The target is a DUF4224 domain-containing protein from the Brucella/Ochrobactrum group, possibly just one domain of the full protein. The site was one face of a helix near its C-terminus, together with neighbouring loops, and the binder was a helical minibinder of 85 residues. All structures and binding effects here are computed estimates that only experiments could confirm.

Target sequence: MNSAPQPALIDPRELTPTERKLLREVATYKFYRRRNGWAIPGQGSKVSLRSVDNLSRKHLISDRSECLRLTGVGQMVLAVMQERERAKTERKAAQ

Starting binder: SEKEKKRKIFIKVLLDIFKVIIKFMKKKKISKKDIRKLKKALKKLARKRLKKAGVSPDMFAKVNAKIMNMVKEFIEELLEELKEQ

Structure prediction before any mutation:
Amino acid sequence: MNSAPQPALIDPRELTPTERKLLREVATYKFYRRRNGWAIPGQGSKVSLRSVDNLSRKHLISDRSECLRLTGVGQMVLAVMQERERAKTERKAAQ
Amino acid sequence: SEKEKKRKIFIKVLLDIFKVIIKFMKKKKISKKDIRKLKKALKKLARKRLKKAGVSPDMFAKVNAKIMNMVKEFIEELLEELKEQ
């Protein structure tokens, strides 16, 4: 009995540039809950609730705790993104 | 190159794993038994795809270990979420 968010994605290339950026940032920084969004301590910029909701609905991040974190699916999506980027960089360097 | 081949097979296997996970997460009710079955299925899928790819034993071991670690972390996350319900 439960109703978990259902991932809508099969391939990370279906993510928008904003979503990909946020996924990378959640992997890198600790985002804490604020009144109108999520923010890294000591930084003035925030990430909107809408952006977080978009990734949460896709089951890529979890906003259920004090900090944003990647889900297991989110970690796998990020890994594919990173490997694809490395492959492109290596092909360009070889040309 | 060996590095490029390793990367290609890693991506391919993870995308196949995504497909299985997506179908699993559509279930309305998920039990501890279901999660254990998923873990076994993902392990079998990864080994099957790596064997089909015909990679060297060394590449098989390296890619399989990386994938299994990611599967383990995902499964542990699912089990922890189930406890909180």

The first mutant combined F18L, K44A and V71I. In binder helix 1, F18 had rested against target P12, M76, V77 and V80. K44 in helix 2 had no lasting target contact, and V71 in helix 3 only grazed M76. Binding-wise, this variant was predicted to be improved, and it became the best design so far. L18 kept only M76 and V77, A44 stayed off the interface and I71 still grazed M76. An aromatic ring was apparently unnecessary at 18, though no single substitution could take the credit.

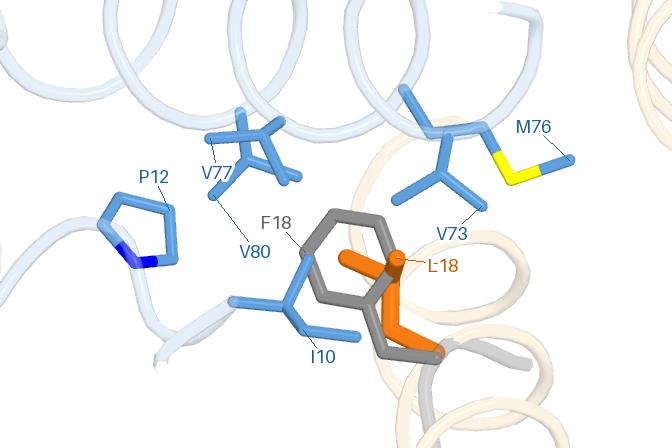
F18L near target P12, M76, V77 and V80, with the old side chain gray, the new one orange and target residues blue. Each close-up shows one of several predicted models, with close polar atoms joined by dashes; a bond that most other predictions lack is treated as absent in the text.

Next came M70L in helix 3, where the methionine lay against target Q75 and M76. Given this substitution, the binder was expected to bind about the same, so it was not kept. Leucine touched the same residues, although the binder shifted position. A similarly sized hydrophobic side chain seemed to serve equally well.

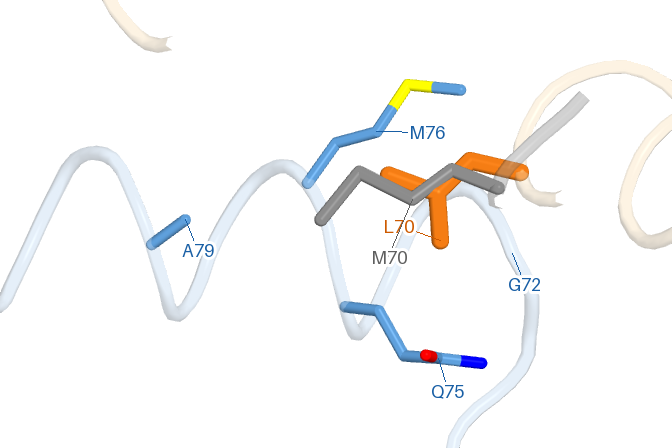
M70L beside target Q75 and M76.

L14F, M70V and E73W went in together. Binder L14 had sat on target M76 and V80, M70 on Q75 and M76, and E73 had hydrogen-bonded to Q75. Carrying these, the binder was expected to attach far less firmly, and they were dropped. No reliable bound structure emerged. The added rings may have crowded the target helix, but the causes could not be separated.

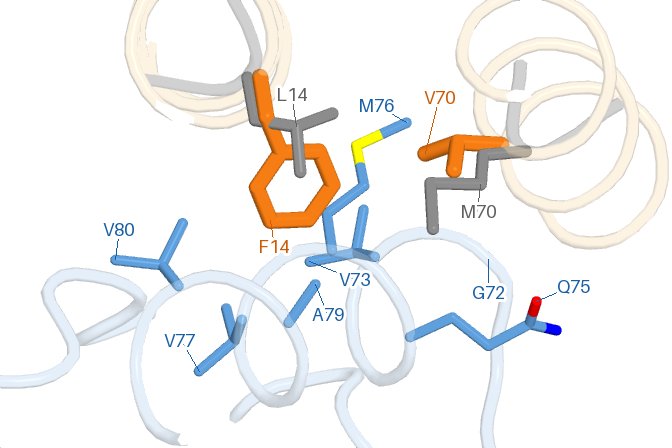
L14F and M70V laid onto the earlier design's pose, near target Q75, M76 and V80.

I71L changed a binder residue that only brushed target M76. The modelled complex appeared less stable than with the best design so far, so isoleucine stayed. Leucine brushed M76 too, leaving the contacts no help as an explanation. Perhaps the binder's own core suited a beta-branched side chain here.

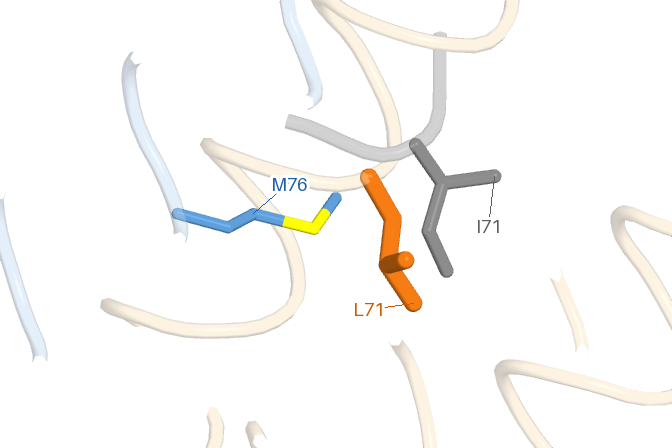
I71L with target M76.

M25R replaced a helix 1 methionine that leaned on target H59. The short version: better predicted binding, and this became the best design so far. R25 still leaned on H59, while binder R7 gained a hydrogen bond to the E83 backbone and lost contact with R86. Arginine offers a long stalk for packing and a charged tip that tolerates water, which plausibly suited the edge of the site.

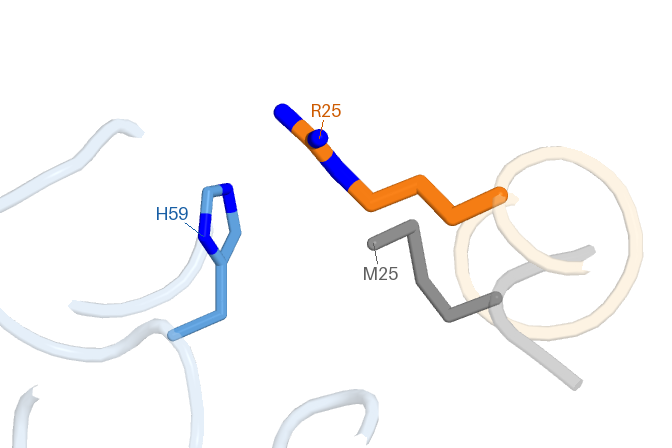
M25R beside target H59.

K3R altered a helix 1 lysine that formed a salt bridge with target E90. Predicted binding was essentially unchanged, and K3 stayed. Arginine made the same bridge, suggesting that either positive side chain would do.

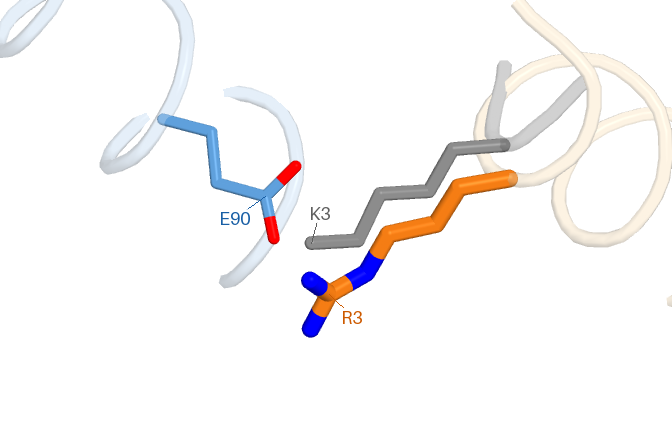
K3R with target E90.

Another mutant carried L18P, K19R, I21D and E77D. Binder L18 had touched target M76 and V77, I21 had touched M76, and K19 had no regular partner. E77, in helix 3, had bridged to R69, rested on T71 and hydrogen-bonded to the G72 backbone. Given this set, the binder was predicted to bind far worse, and it was discarded. No credible pose was found. Proline disrupts helices and aspartate is costly to bury against methionine, making L18P and I21D the chemical suspects.

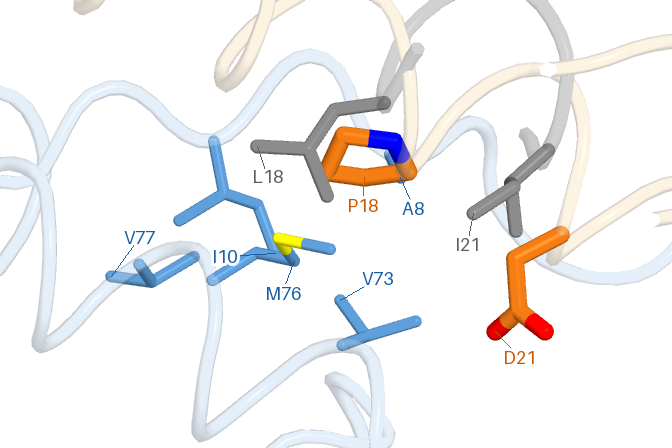
L18P and I21D near target V73, M76 and V77.

E77D was then combined with K6Y, I22S and E84A. Binder E77 had held target R69, T71 and G72, I22 had touched I10, E84 had skimmed R64, and K6 had no settled contact. Carrying these, the binder was predicted to attach more firmly, and all were kept in the best design so far. D77 preserved the glutamate's interactions, S22 met A8, A84 still skimmed R64 and Y6 stayed clear. Binder E80 gained a salt bridge to R69, I21 reached V73 and L14 gained contact with M76, while F74 lost M76. The shorter acid may have drawn helix 3 toward R69, but its effect was not isolated.

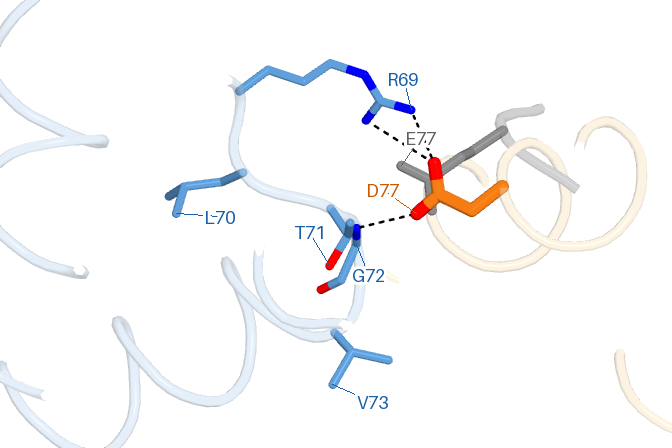
E77D beside target R69, T71 and G72.

F10I, I17M and E73Q followed. Binder F10 had covered target A79 and E83, I17 had touched M76, and E73 had lain just within reach of G72 and Q75. The computed complex appeared about as stable as before, so none was adopted. I10 kept only E83, M17 kept M76 and Q73 settled on G72. Binder R7, I11 and L14 picked up R86, R84 and A79, respectively, so small gains and losses may have cancelled.

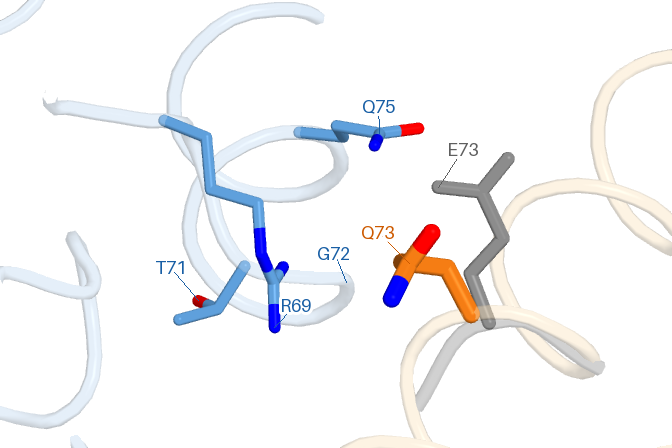
E73Q near target G72 and Q75.

I17L, I21V and R25A all lay along helix 1, where I17 had contacted target M76, I21 both V73 and M76, and R25 H59. In short, predicted binding was much worse, and the mutant was set aside. L17 retained M76, but V21 traded M76 for P7, and A25 left H59 for Q6 and P7. Binder L15 also lost V80, while E4 gained a salt bridge to R91 and R7 touched R86. The smaller side chains at 21 and 25 probably left this end underfilled.

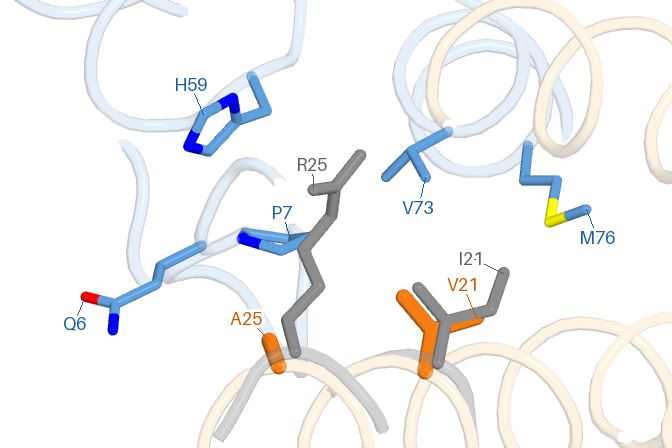
I21V and R25A near target Q6, P7, H59, V73 and M76.

Then came L14E, I21W and E81L. Binder L14 had rested on target M76 and V80, I21 on V73 and M76, and E81 in helix 3 had grazed H59 and R64. Binding-wise, the variant was predicted to be severely impaired and was not kept. It yielded no dependable complex. A charge on the hydrophobic patch or an oversized ring at 21 could each have been responsible.

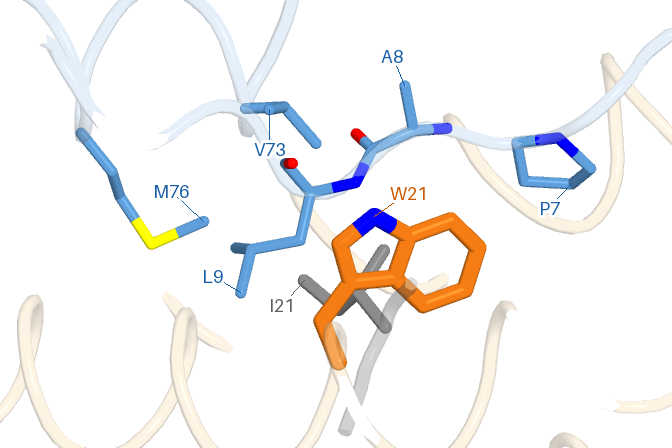
I21W near target P7, V73 and M76.

R7M was tried with I21F and E81Q. Binder R7 had lain along target E83 and A87, with salt bridges to E83 and E90. I21 had contacted V73 and M76, and E81 had brushed H59 and R64. With these substitutions, the binder was expected to bind much more weakly, so they were dropped. Its placement could not be modelled with confidence. Methionine cannot form salt bridges, and phenylalanine may have been too bulky at 21.

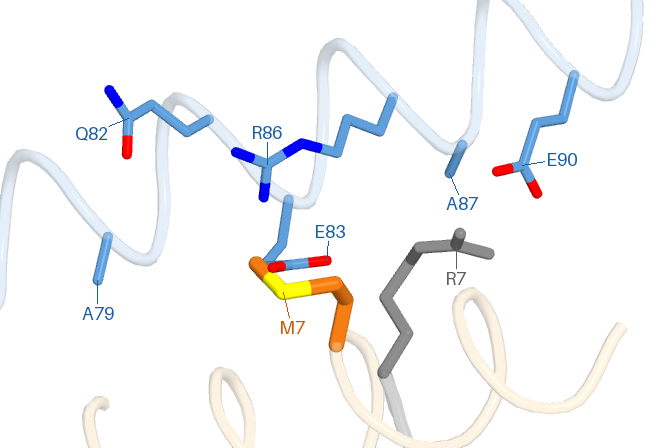
R7M laid onto the earlier design's pose, near target E83, A87 and E90.

I17L was also tested alone, at the binder position touching target M76. Carrying it, the binder was expected to attach with about equal firmness, and I17 stayed. Leucine kept the M76 contact. That tolerance pointed to I21V, R25A or both as the trouble in the earlier mutant containing I17L.

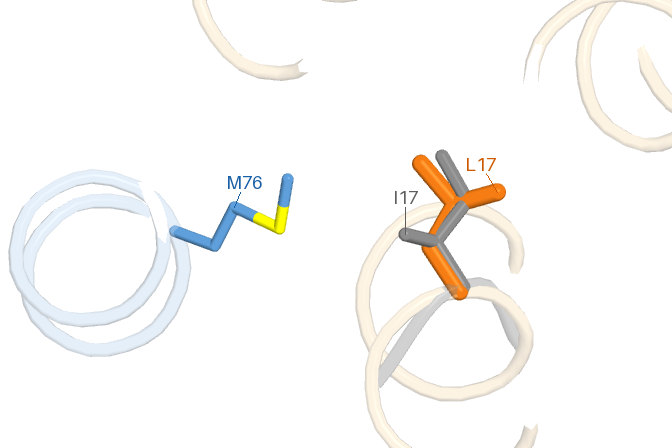
I17L against target M76.

R7E, L14I, M70V and D77N made up another mutant. Binder R7 had bridged to target E83 and E90, L14 had touched M76 and V80, M70 had touched M76, and D77 had held R69, T71 and G72. The modelled complex appeared far less stable than with the best design so far, and the set was rejected. E7 kept only a contact with A87, and N77 lost its salt bridge and hydrogen bond. I14 and V70 kept their partners, but the binder shifted, with I21 losing V73 and F74 regaining M76. Losing charge pairing at both ends of the site was the likeliest cause.

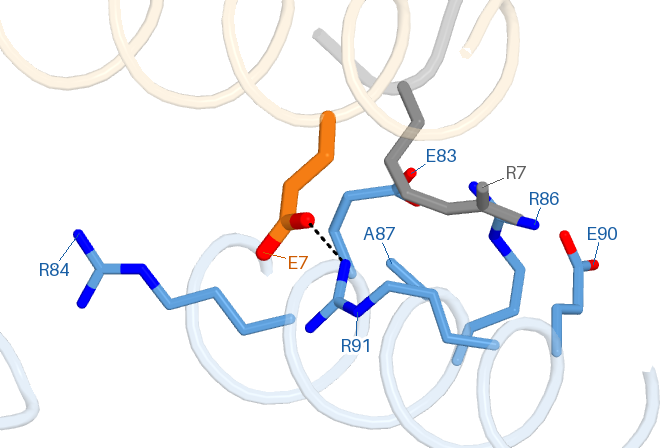
R7E near target E83, A87 and E90.

K19R changed a helix 1 lysine with no persistent target contact. The short version: no predicted change, so K19 remained. Arginine found no partner either, as might be expected for a conservative swap away from the target.

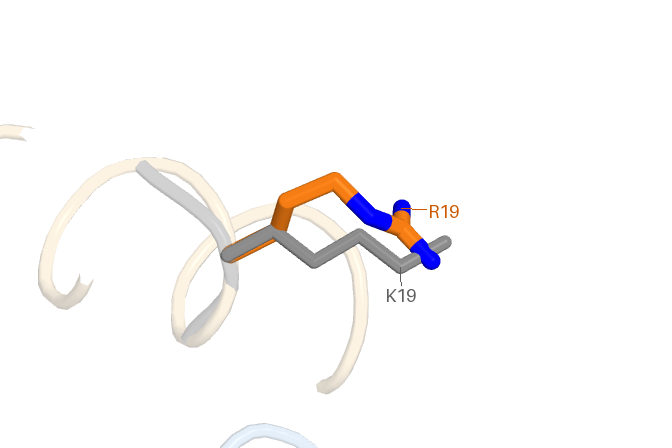
K19R, with no target residue close enough to be drawn.

K66R involved a helix 3 lysine that by then had no stable target partner. Binding-wise, the prediction was about unchanged, and it was not adopted. R66 did form a salt bridge with target E83. An exposed bridge to an acid already paired with binder R7 may simply have added little.

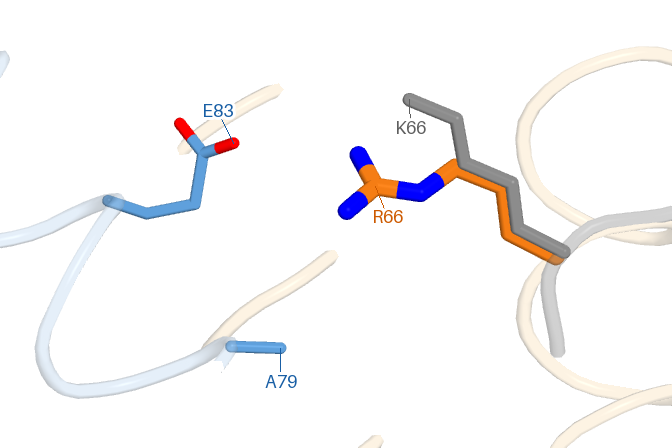
K66R near target A79 and E83.

D77Q replaced the binder aspartate that engaged target R69, T71 and the G72 backbone. Given this substitution, the binder was predicted to bind worse, so D77 stayed. Glutamine kept the T71 contact and the hydrogen bond, but both position 77 and binder E80 lost their bridges to R69. Elsewhere R7 traded its packing against E83 for R86, and new contacts from binder E4 to R91 and I11 to V80 did not compensate. Together with the asparagine mutant, this suggested that the negative charge mattered.

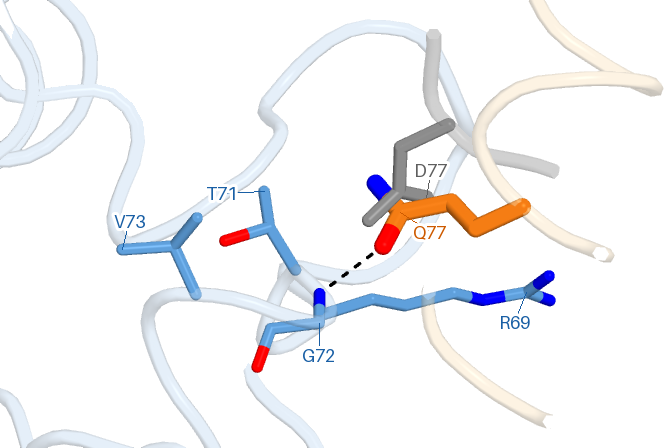
D77Q beside target R69, T71 and G72.

The best design overall carried K6Y, F18L, I22S, M25R, K44A, V71I, E77D and E84A. It was predicted to bind far better than the start, with a confidently modelled interface.

Final binder: SEKEKYRKIFIKVLLDILKVISKFRKKKKISKKDIRKLKKALKALARKRLKKAGVSPDMFAKVNAKIMNMIKEFIEDLLEELKAQ

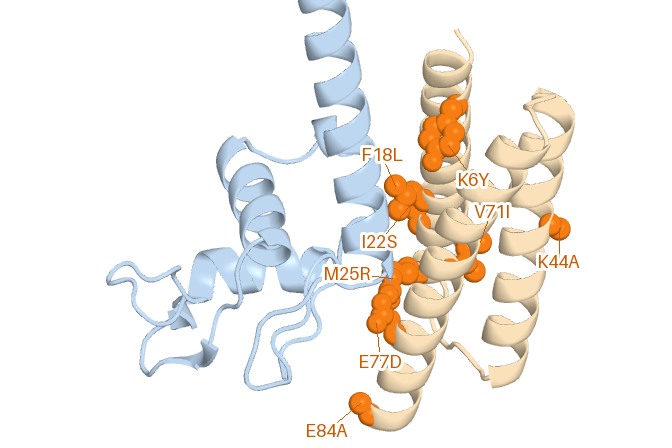
The final complex, with the target pale blue, the binder pale orange and side chains that differ from the start as orange spheres.

The predictions favored a hydrophobic centre with matched charges at either end. Target V73, M76, V77 and V80 were best covered by medium-sized nonpolar side chains at binder 14, 15, 17, 18, 21 and 70, flanked by F10, I11 and F74. Leucine was tolerated at 17 and 70, but isoleucine was preferred at 71. The charges to keep were arginine at 7 for target E83 and E90, and acids at 77 and 80 for R69, while arginine at 25 suited H59. The predictions argued against neutralizing 77 and, from combined mutants only, against removing the positive charge at 7, shrinking 21 and 25 together, or putting proline, acids or large rings into the hydrophobic centre of helix 1.